# Sequence changes in a minibinder against a helix-turn-helix domain containing protein

Target, a helix-turn-helix domain containing protein: MTRSFNTRANRPTRKSQVLTHLLSGRTLTQGEATVLGYGTRLAARVLDLKRDGHNIQTKMKFDIHGNPYGEYKLLTVKPHQRAA

Starting minibinder: SFKELYRAFQRMLKEGKTNFKNFFIELNEESKSMSPIFTEDFLAEIFLKIYEKKGEKALKEAVELYNALTDDPKEKEEIQEIVADIIEVMEKQ

Folding the sequences together gives this model.
């Protein structure tokens, strides 16, 4: 089987690209997402991921010009750590 | 500035304030000279926190206040998308 062609179904989506980035433990901002090719609507992708149950923290930051931007981080789901 | 607006917003939430009209008037004025991309993160966070702290009715009232201040139909559409996503997130938990 060739994987060409219908490979549009195999292309990473914006949502999956963002999730993969956040799963690596890195934070993500809209500026970074634009450069990395994840699209220009990072806030919407983060809401999509929150809707899927991912625990994503937003830290509101401000650049040297006072422009607001969100810094997003996937928070670790608390595992069953109890050995009590 | 947006930083001062955000700090004021956080204070309003801590104090249990429910009237965000003056906040949104100031936010709209600060936003006029900037690209919408710079404000989408801010608006998403503001509306999400309103829902988290005050519930869906408060979110819808806040959206009505902000929509009354903007004449840009593209911004109104983006806000509606953000708000719909927030409601779905919070209904699922």
């Amino acid at each position: 089987m060739t994987r060409s062609f219908n490979t549009r179904a195999n292309r990473p989506t914006r949502k999956s690209q963002v999730l993969t980035h956040l799963l690596s433990g890195r934070t993500l901002t809209q500026g970074e997402a634009t450069v990395l090719g994840y699209g220009t609507r990072l806030a919407a992708r983060v809401l999509d991921l929150k809707r899927d149950g991912h625990n994503i923290q937003t830290k509101m930051k401000f650049d040297i010009h006072g422009n607001p931007y969100g810094e997003y981080k996937l928070l670790t789901v608390k595992p069953h750590q109890r050995a009590a | 500035s947006f930083k001062e607006l955000y700090r004021a917003f956080q204070r309003m939430l801590k104090e249990g304030k429910t009237n965000f009209k003056n906040f949104f008037i100031e936010l709209n004025e600060e936003s006029k000279s900037m690209s919408p991309i710079f404000t989408e993160d801010f608006l998403a966070e503001i509306f999400l926190k309103i829902y988290e702290k005050k519930g869906e009715k408060a979110l819808k009232e806040a959206v009505e206040l902000y929509n009354a201040l903007t004449d840009d139909p593209k911004e109104k559409e983006e806000i509606q998308e953000i708000v719909a996503d927030i409601i779905e997130v919070m209904e699922k938990q």

All structures and all effects of sequence changes described here were predicted by computation, not measured.

## Step 1: L48F and I82E

Changing the binder's L48 to phenylalanine and I82 to glutamate was predicted to destabilize the complex severely. L48, in helix 3, had grazed target K50, and I82, in helix 5, had grazed target L47. The variant had no reliable pose. A charge beside that leucine may have been costly, but neither change was tested alone. The starting sequence remained the working design.

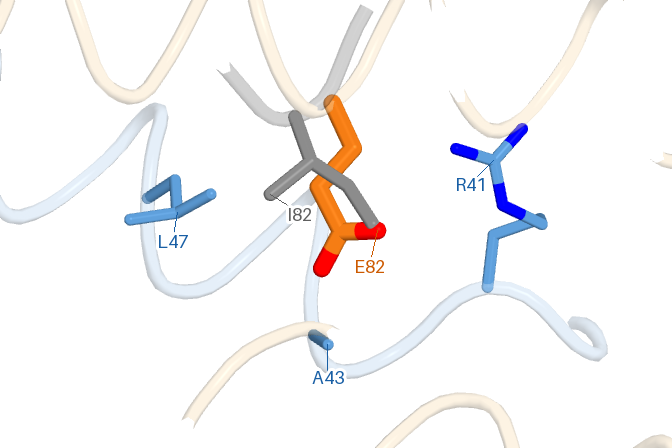
I82E near target R41, A43 and L47, with the old side chain in gray, the new one in orange and target residues in blue. The close-ups each come from a single predicted structure, whose polar contacts are dashed; the text goes by what most predictions agree on, which may be fewer bonds.

## Step 2: F42Q

With F42Q, computed binding went down sharply. The phenylalanine, in binder helix 3, had rested against target M60 and P68, and without it no dependable pose emerged. A polar amide is probably a poor substitute for an aromatic ring on this nonpolar patch. F42 was retained.

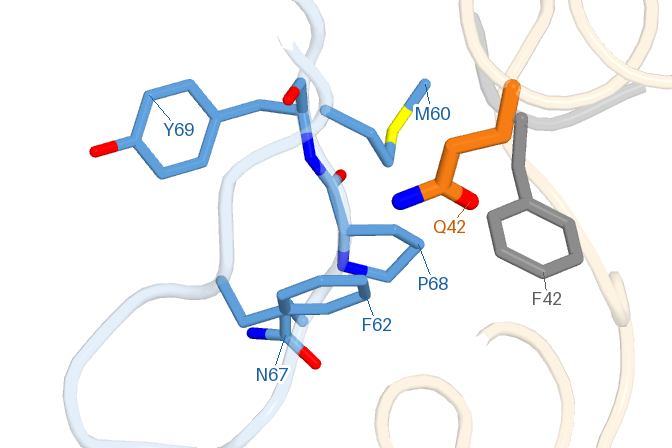
F42Q laid onto the earlier design's pose, with target M60, F62, N67, P68 and Y69.

## Step 3: M34L, I37Q and E81D

Together, M34L, I37Q and E81D lowered computed binding. Binder loop residue 34 still lay against target N67, and the shorter D81 preserved the salt bridge to target R41. In helix 3, however, Q37 only brushed target Q30, against which isoleucine had packed. That looser fit may have outweighed a new contact between binder F38 and target P68, although the changes were not separated. None was kept.

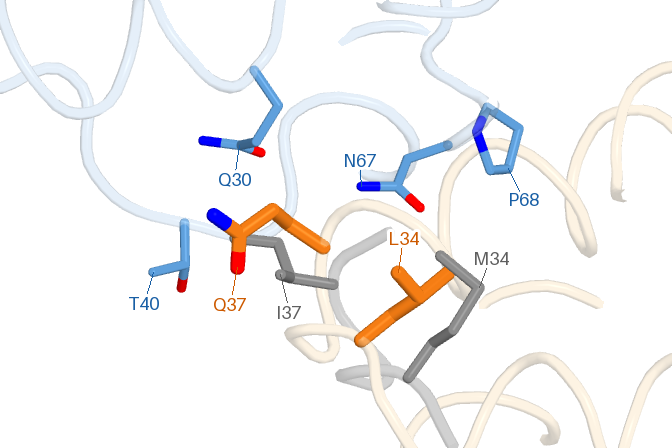
M34L and I37Q with target Q30, T40, N67 and P68.

## Step 4: D85H

D85H was predicted to destabilize the complex greatly. The aspartate, in binder helix 5, had packed against target L47 and formed a salt bridge with R51, while lying close to the like-charged D48. The variant could not be placed with confidence. A largely neutral histidine ring probably paired well with neither charged neighbor, and the change was discarded.

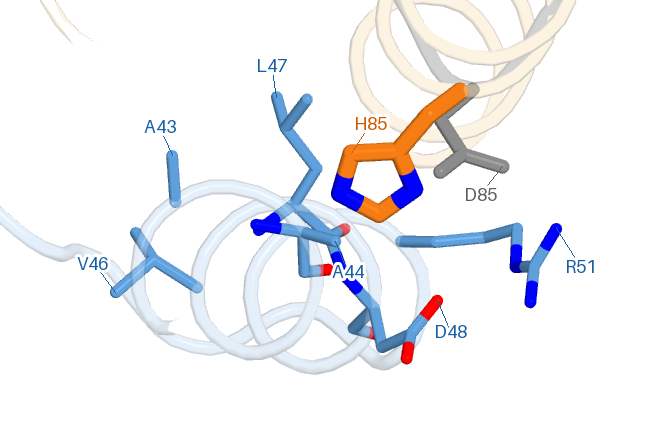
D85H laid onto the earlier design's pose, with target A43, A44, V46, L47, D48 and R51.

## Step 5: F42I and E81Y

Computed binding fell steeply when F42I was combined with E81Y. Binder F42 had covered target M60 and P68, and E81 had paired with target R41; the variant's pose was uncertain. Isoleucine is nonpolar but lacks the ring's reach and flat face, while tyrosine cannot form the salt bridge. Either could have been responsible, and both were dropped.

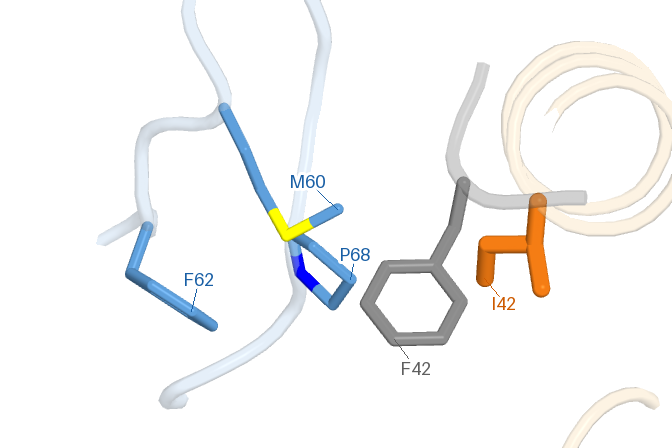
F42I with target M60, F62 and P68.

## Step 6: E45S

The single change E45S brought a large drop in computed binding. The glutamate, in binder helix 3, had lain against target T58 and M60 with no salt bridge. Serine gave no trustworthy pose, perhaps because it was too short to cover these strand residues, though the lost charge may also have mattered. E45 stayed.

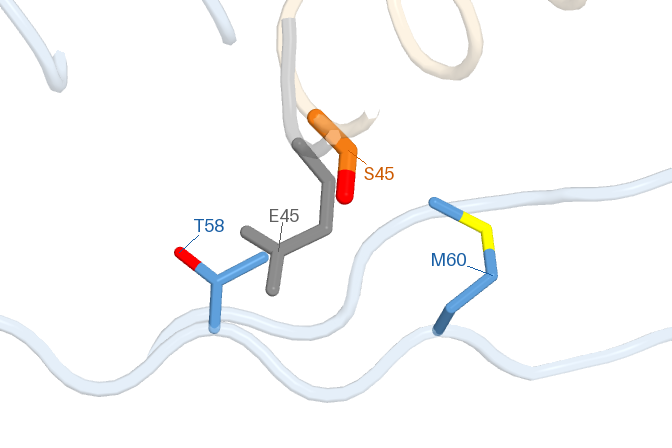
E45S with target T58 and M60.

## Step 7: K3E, F38I and L48K

The combination of K3E, F38I and L48K was predicted to be strongly destabilizing. Binder K3, in helix 1, had packed against target F62, F38 against target N67, and L48 only lightly against target K50. The variant's placement was unresolved. A lysine at 48 might have repelled K50, but the changed packing at 3 and 38 was an equally possible cause. All were rejected.

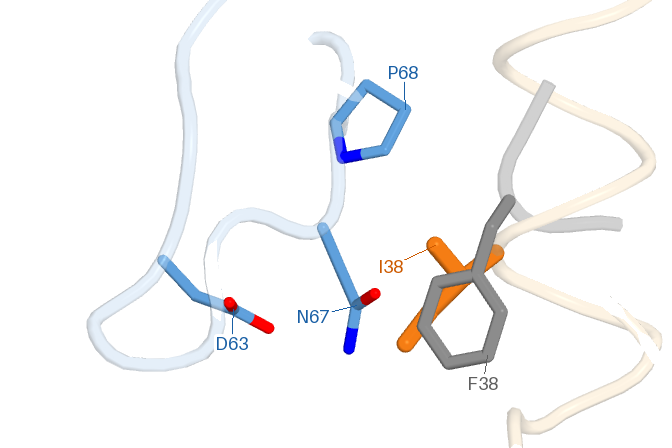
F38I with target D63, N67 and P68.

## Step 8: E40P and E81K

E40P with E81K sent computed binding far down. Both binder glutamates had formed salt bridges with target R41, and E40 had also packed against R41 and A43. No reliable pose remained. Proline removed one acid and could have distorted helix 3, while lysine put a positive charge where the other had been. The working design kept its glutamates.

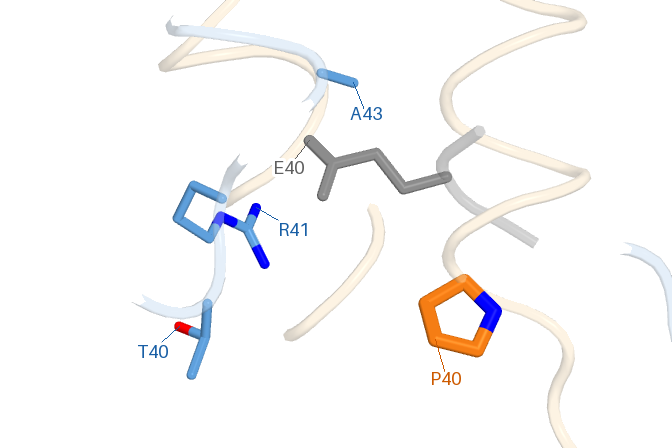
E40P with target T40, R41 and A43.

## Step 9: D41W and E81S

Introducing D41W and E81S was predicted to destabilize the complex. Binder D41, in helix 3, had nestled against target Y69, G70 and Y72, hydrogen bonding to Y72 and the G70 backbone. The variant had no well-defined pose. Tryptophan may have been too bulky for this site, and serine gave up the charge that had paired with target R41. Neither change was carried forward.

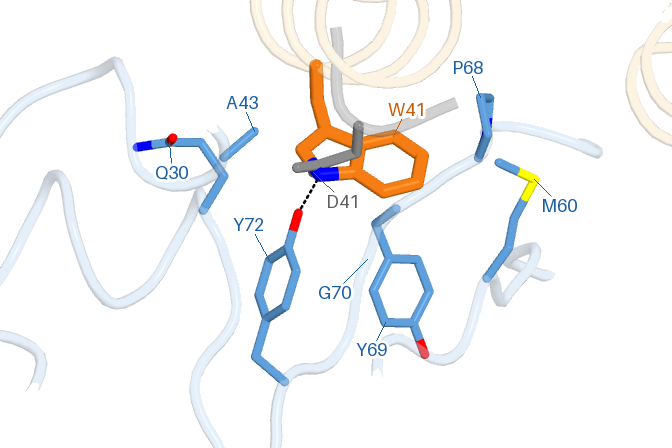
D41W with target Q30, A43, M60, P68, Y69, G70 and Y72.

## Step 10: T70V, E78L and K92S

Computed binding went up with T70V, E78L and K92S. Binder positions 70, in a loop, and 78, in helix 5, had no persistent target contact before or after. Like the lysine, S92 lay against target R51, but it also hydrogen bonded to that residue's backbone. Elsewhere, binder L48 settled against target K50 and Q93 bonded to the K50 backbone, while D85 lost its salt bridge to R51.

Replacing a positive side chain near K50 and R51 with a small hydrogen-bonding one may have helped, but indirect effects of the other changes could not be excluded. This variant became the working design.

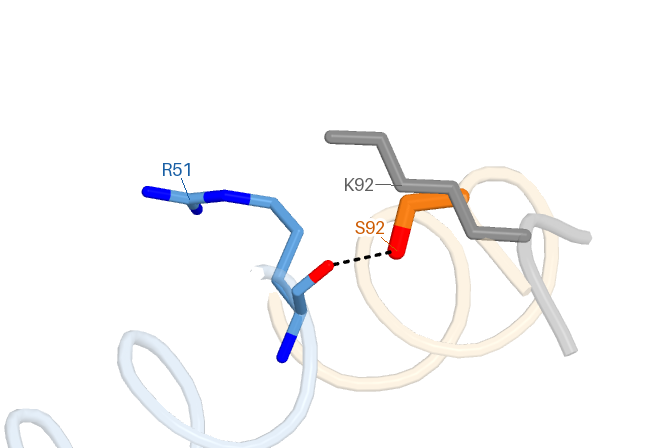
K92S with target R51.

## Step 11: L48W

L48W was predicted to stabilize the complex. Leucine had packed only against target K50, whereas tryptophan reached L47 as well. The broad indole ring probably covered more of the nonpolar surface formed by that leucine and the lysine's hydrocarbon stem. Binder D85 regained its salt bridge to target R51, although V89 lost contact with L47 and S92 with R51.

The change was kept. Its outcome suggested that aromatic bulk at 48 was not in itself the problem in step 1.

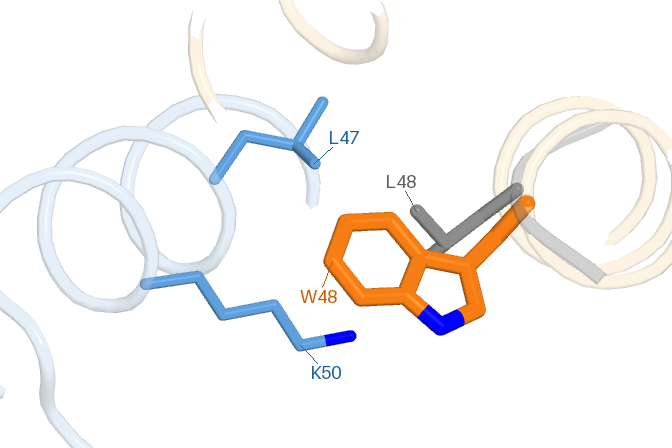
L48W with target L47 and K50.

## Step 12: F38Q and D85R

Pairing F38Q with D85R raised computed binding. Binder residue 38 now only skimmed target P68, as either phenylalanine or glutamine. R85 gave up the aspartate's salt bridge to target R51 for one to D48, kept the packing on L47 and extended it to A44. Binder V89 returned to L47 and S92 recovered its bond to the R51 backbone, while E88 packed less against R51.

Arginine's long stem and charged tip plausibly suited this site despite the nearby positive charges of target R41 and R45, although its effect was not isolated from F38Q. Both changes entered the working design.

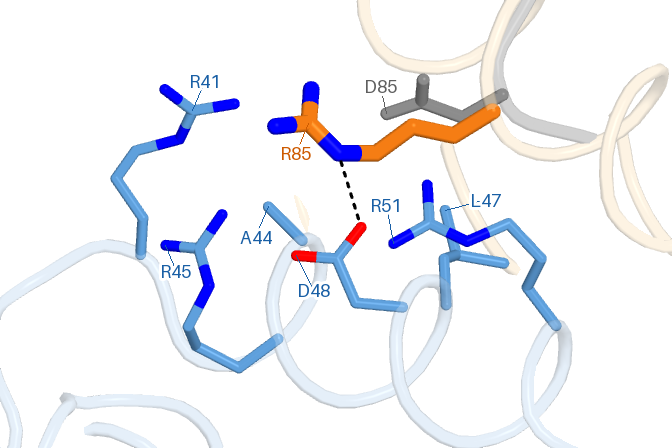
D85R with target R41, A44, R45, L47, D48 and R51.

## Step 13: Y6W, M34L and A68G

Y6W, M34L and A68G left computed binding essentially unchanged. In binder helix 1, W6 lay against target M60 and F62 as tyrosine had, and L34 maintained the contact with target N67. Binder position 68, in helix 4, had no lasting target contact in either form. The larger ring apparently found nothing more to cover, and the changes were not adopted.

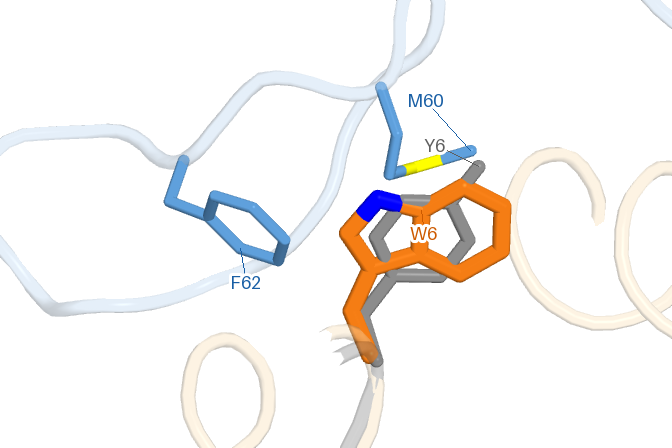
Y6W with target M60 and F62.

## Step 14: E40Y, I82A and R85F

A major destabilization was predicted for E40Y, I82A and R85F together. The changes removed the charges behind the salt bridges from binder E40 to target R41 and from R85 to target D48, and shortened a side chain that had grazed target L47. No credible pose emerged. Aromatic rings probably could not replace those ion pairs, though the individual costs were unknown. The variant was set aside.

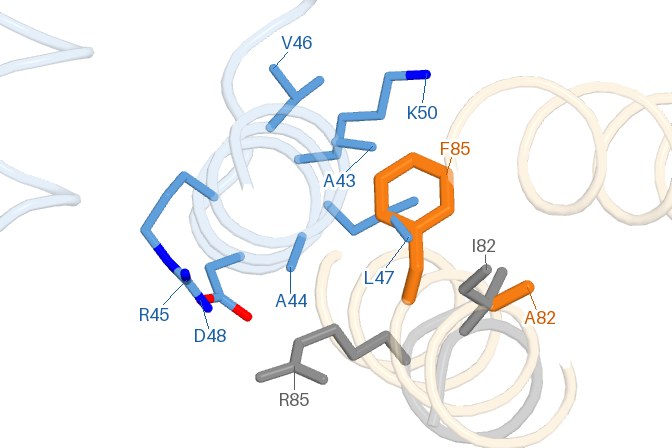
R85F and I82A laid onto the earlier design's pose, with target A43, A44, R45, V46, L47, D48 and K50.

## Step 15: D41A

D41A made no appreciable difference to computed binding. Alanine lost the hydrogen bonds to target G70 and Y72 and only lightly touched those residues, A43 and M60. Packing of binder E40 on target R41 and of V89 on L47 also lapsed. The aspartate's bonds may have only just repaid the cost of shielding its charge from water. The working design kept D41.

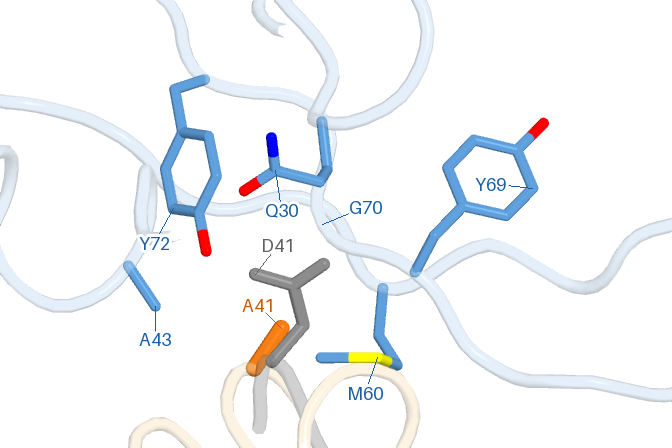
D41A with target Q30, A43, M60, Y69, G70 and Y72.

## Step 16: D41M

Computed binding went down with D41M. Methionine packed against target M60, P68, Y69 and G70, without the aspartate's hydrogen bonds. Binder I37 gained contact with target Q30, but M34 left N67 and E40 no longer packed against R41 or A43. Since alanine had been tolerated, crowding was a likelier cause than the missing bonds, consistent with the tryptophan variant in step 9. The change was not kept.

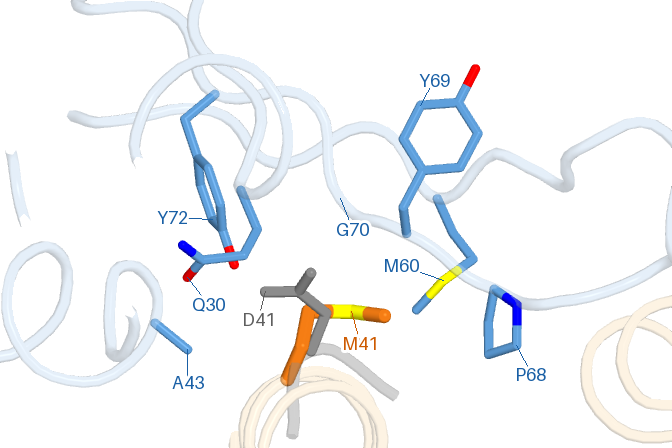
D41M with target Q30, A43, M60, P68, Y69, G70 and Y72.

## Step 17: K3L and S92W

K3L with S92W was predicted to destabilize the complex. Binder L3 preserved the contact with target F62, but W92 lost serine's bond to the R51 backbone and found no stable partner. Binder V89 also came away from target L47, K50 and R51. New contacts from binder A44 to target L47 and from E45 to K50 and T58 apparently did not compensate. Tryptophan may have lifted the end of helix 5, but it was not tested alone. Both changes were discarded.

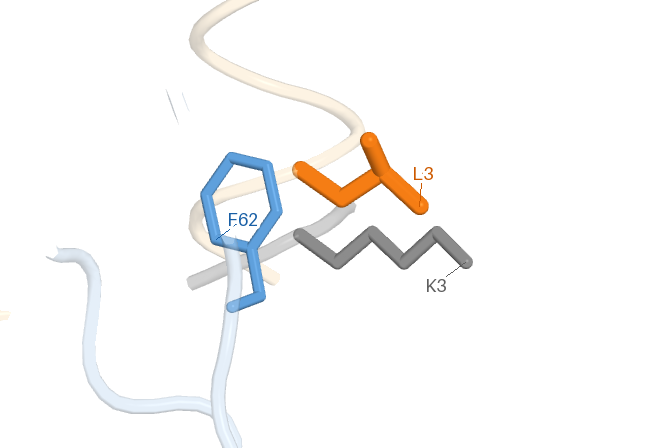
K3L with target F62.

## Final design and what the predictions favored

The best design came from step 12 and carried F38Q, L48W, T70V, E78L, D85R and K92S. Its computed binding was far above that of the starting design, and its interface was predicted with confidence.

Final minibinder: SFKELYRAFQRMLKEGKTNFKNFFIELNEESKSMSPIQTEDFLAEIFWKIYEKKGEKALKEAVELYNALVDDPKEKELIQEIVARIIEVMESQ

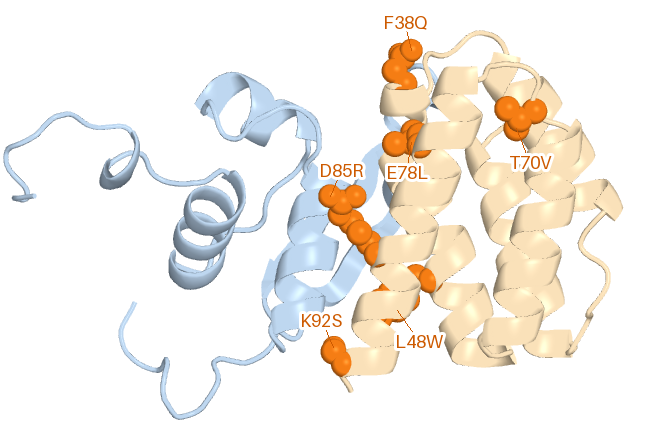
The whole final complex, with the target in pale blue, the binder in pale orange and side chains that differ from the start as orange spheres.

On the target's M60, F62 and P68 patch, the predictions favored aromatic cover from binder F2, Y6 and especially F42, with the long E45 side chain lying across target T58 and M60. Around target L47 and K50, they favored tryptophan at binder position 48, supported by nonpolar I86 and V89.

The preferred design also matched the target's charges, with binder E40 and E81 facing target R41, R85 facing D48, and E88 facing R51. A small serine at 92 reached the R51 backbone. At binder position 41, aspartate and alanine served about equally.

The predictions argued against glutamine at 42, serine at 45, histidine at 85 and a long side chain at 41. Less certainly, because other changes accompanied them, they disfavored removing the acids at 40 and 81 or placing bulky rings at 85 or 92.